Designing a minibinder for a C4 zinc finger domain protein

The target is a topoisomerase DNA-binding C4 zinc finger domain protein from Bacteroidales, or possibly one domain of it.

Target sequence: MGTMVHNEQGWICGEQSCGFVIPNRVFNLEMTEELVTQLVKHGHTGVLSLQNRDDQHFKAALVIRNGKVEVSSGVHYIDGVCPLCGGRMRKTSKGYRCENSLGEHPSCDFMIPGIICNRRITEQDAVAFLNGKHIALEGFASNEWKMFASSLSIAEGKVKLESRIAKCPYCGGDLHVGLKAYNCANYRNAEHPCKFSIWRNISGHAVSVEEVKQICEQGVTRDSIEFYKEDGTVYYKRLQLTPEKDRIIMI

Starting minibinder, 91 residues: MEKVIKETAEIVAKVLNYEVISEPKIKSEDLAQINLKPKGSSSNEILTLILAYYENEGYDFYTFTPDDKDLPDEDYEGIQLQFEELAKEYQ

The two are predicted to dock like this:
Amino acid sequence: MGTMVHNEQGWICGEQSCGFVIPNRVFNLEMTEELVTQLVKHGHTGVLSLQNRDDQHFKAALVIRNGKVEVSSGVHYIDGVCPLCGGRMRKTSKGYRCENSLGEHPSCDFMIPGIICNRRITEQDAVAFLNGKHIALEGFASNEWKMFASSLSIAEGKVKLESRIAKCPYCGGDLHVGLKAYNCANYRNAEHPCKFSIWRNISGHAVSVEEVKQICEQGVTRDSIEFYKEDGTVYYKRLQLTPEKDRIIMI
Amino acid sequence: MEKVIKETAEIVAKVLNYEVISEPKIKSEDLAQINLKPKGSSSNEILTLILAYYENEGYDFYTFTPDDKDLPDEDYEGIQLQFEELAKEYQ
């Protein structure tokens, strides 16, 4: 608990080794006892009306950072670039938006919604998607609350749910996101059923949408994948179609 | 969930100068919503606040309005700073 003492110099920490000082005015705002208490107790204020040196008014919170009172930046960038324009991606109140989709004259409209079909799209989900590491997600719910799994994709510049992620290499049908596996849609074909599938989790590895596409289109994953034995031992293999193209194996 | 969304709504209302106009609607164990409007408004301007939970990520919130715009950055930050303190209490 820091005790603050008020004098002509400002609000001064009472502890002899502290040296922390809050000026009596910050960005043309008088630092009242209430504001000082908020800063000391919580490390921040709420949003305040402030004025910079050029007499421009703006709103921002004050925070204690590196032993000083500073204006909060207010912008949270996430790890990824906009797939449409290359701009930085940032979190907003609706989700994750390209920086160039904001402002008075936007030049882009790309966004990953923070909620899709009653499921939160976490920052981790968004970052994985932006960086080619997307795995299928579960926990989507229709308006009738029927639960399903699906993947994120981009169609016509918009993020959409897409359950059809590749062409089946055995029969040419659609490969769909299922509960535990990526399954060929023709498993119910009365004349020529197809049992091709790829487990969504193989030996501790969550198989990504990109890995499925690589297997189906190129016959093998581009990179070696880290797998785990039952005792936790790590090993590295690629996933490859058999010559018959009816299943996958490790190589 | 019910306690967290009520307290989140109070933060939002105070920062935006809005008033809460509905009871919390619990959509699932991980999802709740509540509606607000600007104080003194007779219009149908409604802000829907969504509180979402995800294991290993904790709570977060989202806002939706009829004009489909994000909150201004300063308002969103003001809410987020207070929300982070609230969310720590309910981990």

The site centres on a target loop running from T92 to G95, with I115 and the positively charged R90, K91, R97 and R120 nearby. The binder meets it with several strands, a loop and its second helix, reaching out to target H44 and W145. All structures and outcomes here come from computation, not experiment. Each design is made from the best one so far, the incumbent, and compared with it.

1. Problem: What does E to L at position 77, in the binder's second helix, do? Solution: Computed binding goes up sharply, and this design becomes the incumbent. The glutamate hydrogen bonds to target S72 and lies against G74, whereas leucine settles against target V47, A60 and S73. This partly nonpolar patch probably suits a hydrocarbon side chain better than a charged one. Binder E85 also gains a hydrogen bond to target H44.

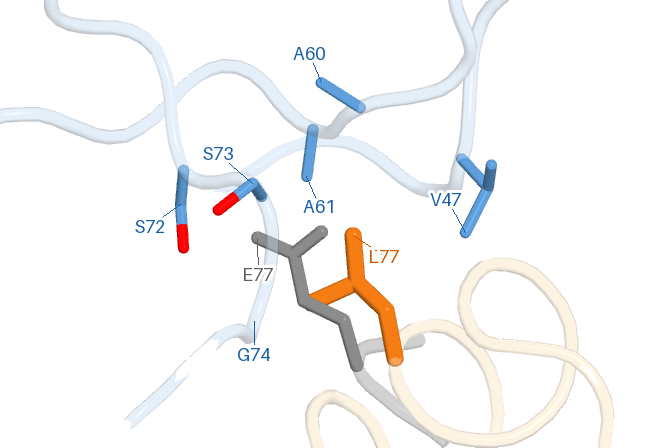
E to L at position 77, with the old side chain gray, the new one orange, and target residues including V47, A60 and S72 blue. Throughout, dashed lines are the polar contacts of just the one model drawn; the text goes by what most predictions agree on, which may be fewer bonds.

2. Problem: How does the binder fare with Y to H at position 62, in strand five, and K to W at position 69, in the following loop? Solution: It is predicted to bind far more weakly, and both mutations are dropped. Binder Y62 rests on target G114, I115 and R120 and hydrogen bonds to R120, while K69 only grazes target K94. The mutant cannot be placed reliably, so its contacts are unknown. Losing the larger ring at position 62 is a plausible cause, but the tryptophan may contribute.

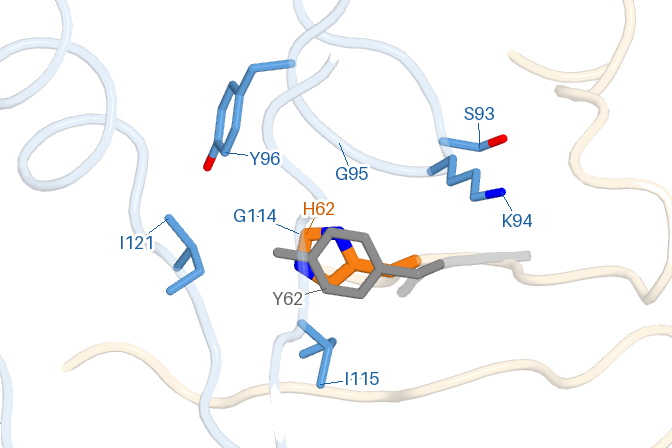
Y to H at position 62, near target G95, G114 and I115.

3. Problem: What follows from F to L at position 61, in strand five, with L to S at position 81, in the second helix? Solution: The modelled interaction gets much weaker, so the incumbent stays. Binder L81 lies against target H44 and A61, but the small, polar serine merely brushes T45 and G46. Position 61 skims target S93 either way, and binder F64 loses its packing on target K94 and I115. Reduced nonpolar contact may explain the drop, though neither mutation is tested alone.

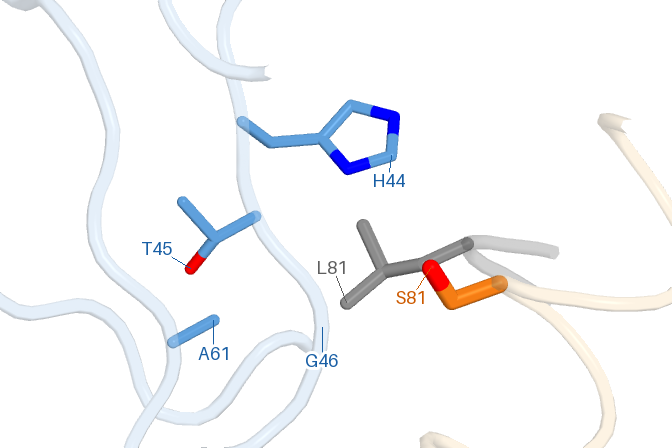
L to S at position 81, with target H44, T45, G46 and A61.

4. Problem: Does D to S at position 70, in the binder's loop, matter? Solution: Computed binding is about level, and D70 stays. Serine keeps a hydrogen bond to target T92 and replaces the salt bridge to R97 with a hydrogen bond, while giving up the contacts with K94. A small polar group seems sufficient here, even without a charge.

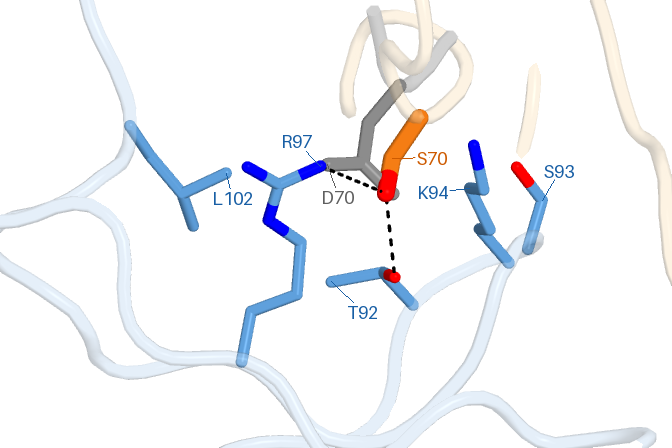
D to S at position 70, beside target T92, K94 and R97.

5. Problem: What comes of K to R at position 27, in strand two, plus Y to R at position 62? Solution: The design is far inferior by the score and is set aside. Binder R27 lacks the lysine's hydrogen bond to target N118 and hardly reaches W145. Binder R62 retains target I115 but loses G114 and R120, and binder S28, L31 and I50 lose packing too. A positive charge may be unwelcome so near target R120, although this pair cannot settle the blame.

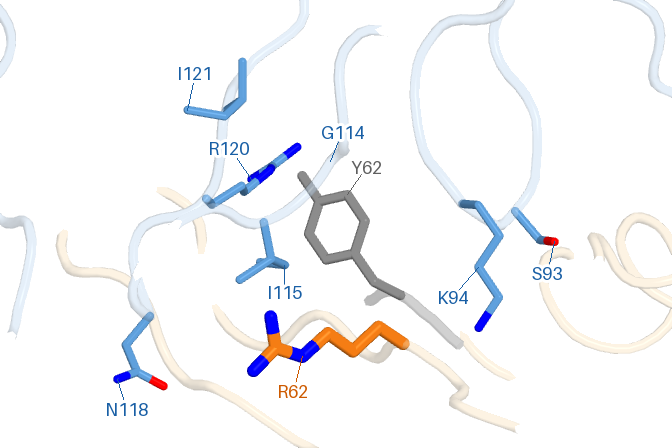
Y to R at position 62, among target G114, I115 and R120.

6. Problem: What is the effect of F to W at position 61 with Y to F at position 62? Solution: The pair is predicted to improve binding and enters the incumbent. Binder W61 rests against target S93, which the phenylalanine scarcely reaches. Binder F62 gives up the hydrogen bond to target R120 but adds K91 and G95 to its packing partners. Without the hydroxyl, the ring may fit more snugly, though either mutation could supply the gain. Binder T65 also picks up a hydrogen bond to target K94.

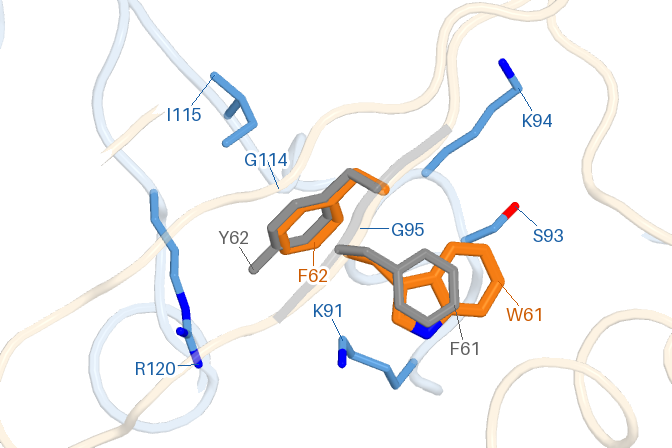
Y to F at position 62 and F to W at position 61, with target K91, S93, G95, I115 and R120.

7. Problem: How do E to Q at position 57, in strand five, and K to N at position 69 play out? Solution: The modelled interaction hardly changes, and neither is kept. Binder Q57 leans on target T122, and the backbone of N69 hydrogen bonds to target K94, where the old residues make only glancing contact. Binder D68 loses its salt bridge to that lysine, perhaps cancelling the gains.

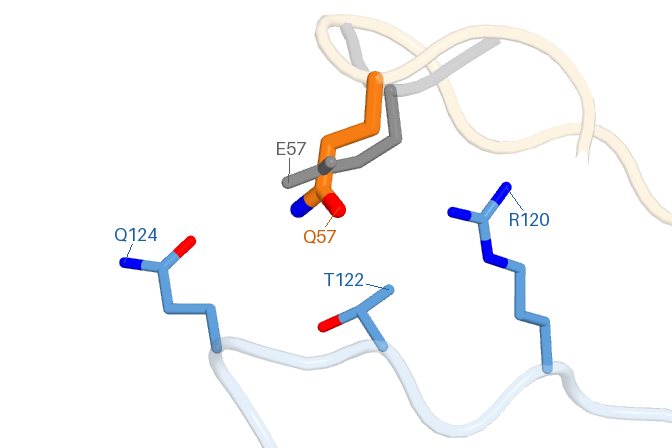
E to Q at position 57, near target R120, T122 and Q124.

8. Problem: What about S to N at position 28, in strand two? Solution: Predicted binding holds steady, and S28 remains. Both small polar side chains lie against target W145, so the swap appears to offer that ring nothing new.

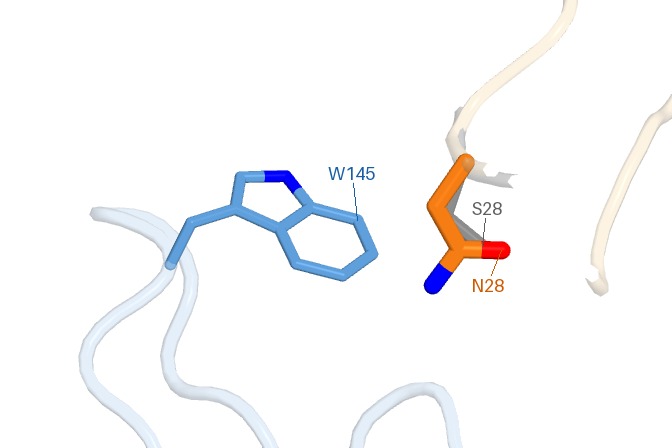
S to N at position 28, beside target W145.

9. Problem: What happens with Y to A at position 53, in strand four, and L to I at position 81? Solution: The design is about equal by the score and is not adopted. Position 53 has only marginal contact with target R120, with or without its ring. Isoleucine preserves the leucine's packing against target H44, which serine loses in design 3, suggesting that nonpolar bulk counts for more than exact shape.

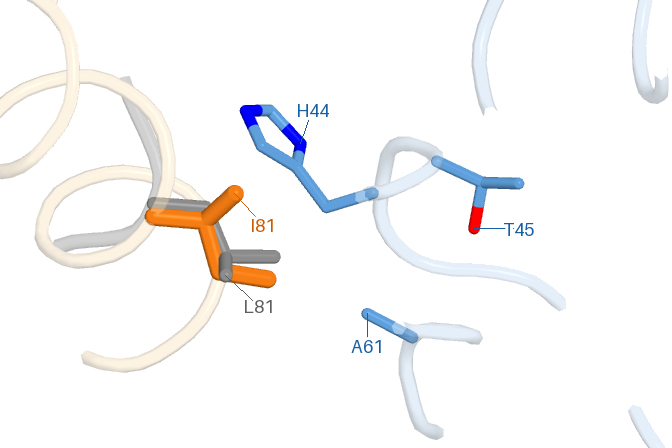
L to I at position 81, with target H44, T45 and A61.

10. Problem: Where does K to R at position 27 lead when paired with E to A at position 85, in the second helix? Solution: Computed binding stays much the same, and the incumbent stands. Here R27 keeps the lysine's contacts with target N118 and W145, which points to position 62 as the likelier trouble in design 5. Alanine loses the glutamate's hydrogen bonds to target H42 and H44, so these seem dispensable, although a new salt bridge from binder E74 to target K59 may compensate.

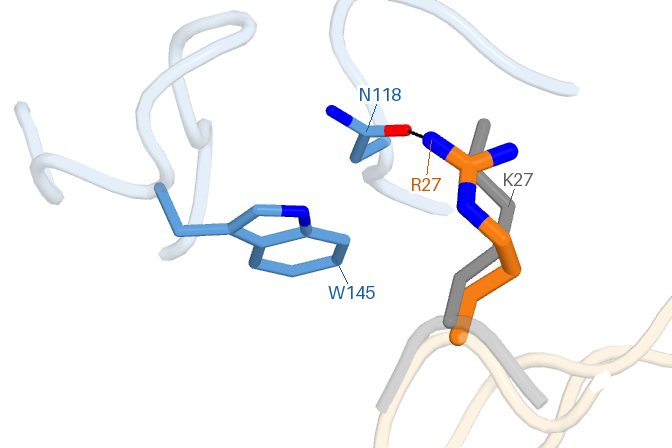
K to R at position 27, near target N118 and W145.

11. Problem: What do K to Y at position 27 and E to Y at position 85 bring? Solution: The modelled interaction is essentially unchanged, and neither carries forward. Binder Y27 still meets target W145 but makes no hydrogen bond to N118. Binder Y85 just grazes target H42, without the bonds to either histidine. These outlying hydrogen bonds apparently contribute little.

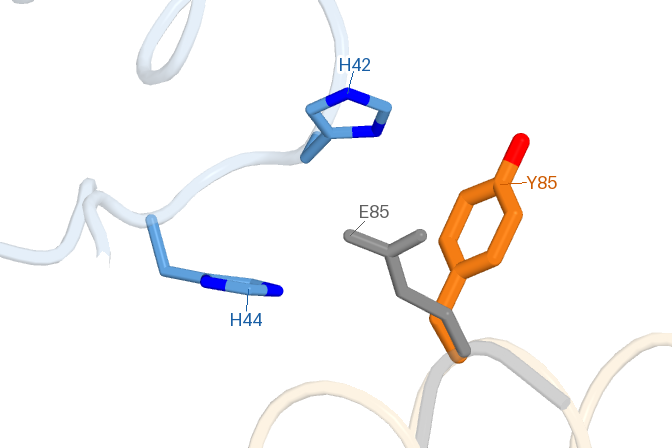
E to Y at position 85, beside target H42 and H44.

12. Problem: Does K to D at position 14, in the first helix, make a difference? Solution: Predicted binding barely moves, and K14 is retained. Neither residue has lasting contact with the target, which probably explains why even a charge reversal is tolerated.

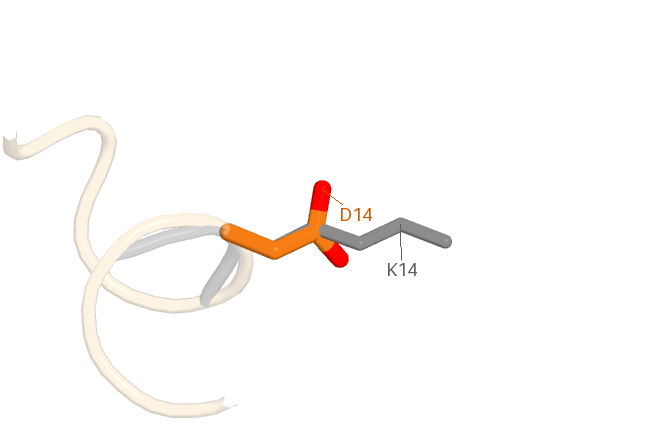
K to D at position 14, with no target residue close enough to draw.

13. Problem: How does the binder respond to F to Q at position 64, in strand five, and D to Y at position 73, in the second helix? Solution: Computed binding goes down, and the pair is discarded. Position 64 only skims target K94 in both forms. At position 73, a salt bridge to target R90 gives way to packing on G74. The lost charge pair is the most visible explanation, but an effect of Q64 cannot be excluded.

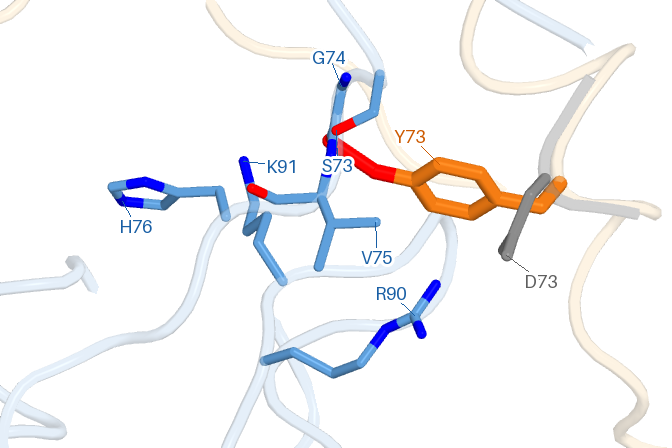
D to Y at position 73, near target G74, R90 and K91.

14. Problem: What does Y to F at position 76, in the second helix, change? Solution: The design roughly ties with the incumbent by the score, so Y76 stays. Both rings cover target T92 and S93, implying that the hydroxyl adds little.

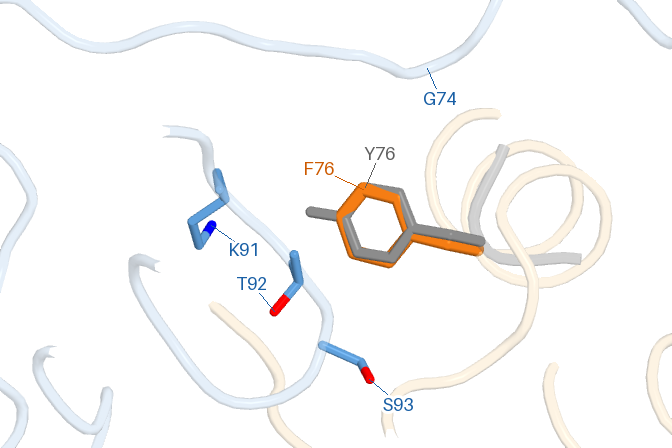
Y to F at position 76, with target T92 and S93.

15. Problem: What results from F to Q at position 62? Solution: The mutation is predicted to impair binding, and F62 remains. Glutamine contacts target G114 and I115 and hydrogen bonds to their backbone, but loses the ring's packing on K91, G95 and R120. This single change suggests that filling the pocket with a broad nonpolar ring is worth more than adding polar bonds, in keeping with the histidine and arginine designs.

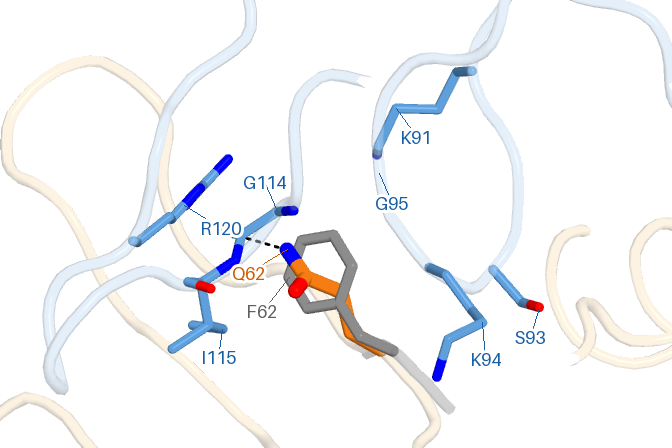
F to Q at position 62, among target K91, G95, G114, I115 and R120.

16. Problem: How do Y to R at position 54, in strand four, and K to L at position 69 fare? Solution: Computed binding shows no clear shift, and neither is taken up. Like the tyrosine, R54 lies along target R120 and T122, though it brings a like charge close to R119, with no evident net cost. Binder L69, like the lysine, hardly meets target K94.

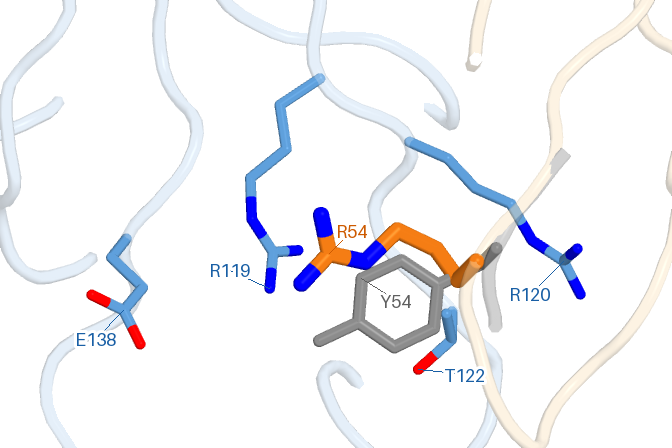
Y to R at position 54, near target R119, R120 and T122.

17. Problem: What is the outcome of I to V at position 50 and Y to D at position 54, both in strand four? Solution: The design is predicted to bind more tightly and becomes the incumbent. Binder V50 still touches target I115, and D54 still lies along target R120 and T122. Nearby, the backbone of binder A52 gains a hydrogen bond to target R120, and binder E57 gains one to the backbone of target E123. A small acidic residue may suit this arginine-rich stretch and let the strands settle closer, but the credit cannot be divided between the mutations.

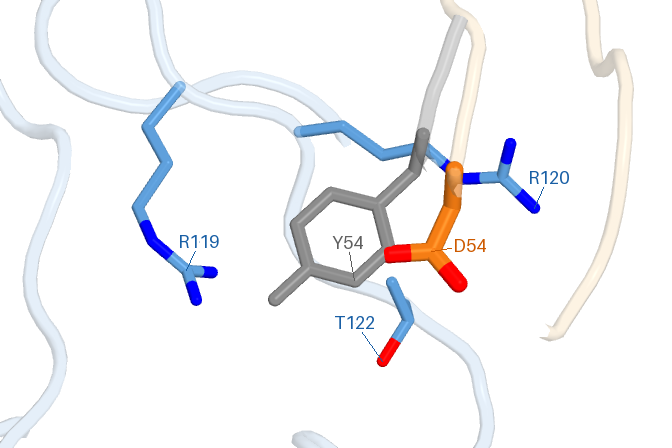
Y to D at position 54, with target R119, R120 and T122.

Design 17 is the best overall, with a confidently modelled interface and computed binding far above the start. It carries I to V at position 50, Y to D at position 54, F to W at position 61, Y to F at position 62 and E to L at position 77.

Final sequence: MEKVIKETAEIVAKVLNYEVISEPKIKSEDLAQINLKPKGSSSNEILTLVLAYDENEGYDWFTFTPDDKDLPDEDYLGIQLQFEELAKEYQ

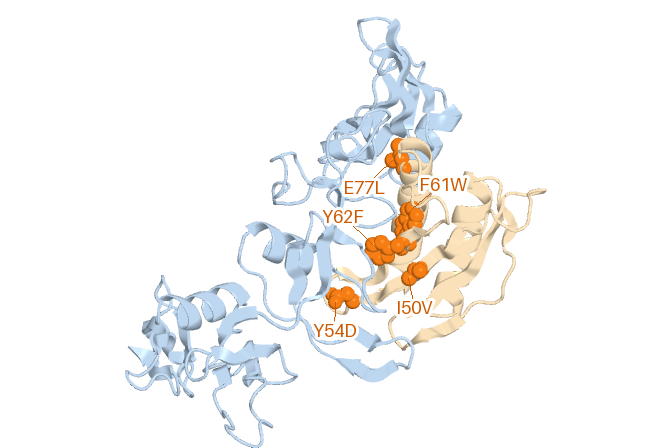
The whole final complex, with the target pale blue, the binder pale orange and the side chains that differ from the start as orange spheres.

What does this target want from a binder? The predictions most clearly favor two nonpolar anchors: leucine at binder position 77, against target V47 and A60, and phenylalanine at position 62, among target K91, G95, G114, I115 and R120. Evidence from paired mutations also supports tryptophan at 61, leucine or isoleucine at 81, and valine at 50 together with aspartate at 54.

Around these anchors, the favored design matches the target's positive charges with acids, including binder D60 with target K91 and R120, and binder D73 with target R90. Position 70 accepts aspartate or serine, position 76 accepts tyrosine or phenylalanine, and positions 14, 28, 53, 57 and 85 tolerate the changes tried. The predictions argue against glutamate at 77 and against trading the phenyl ring at 62 for a polar or charged side chain. Less certainly, they discourage shrinking the side chains at 61 and 81 together, or giving up the acid at 73.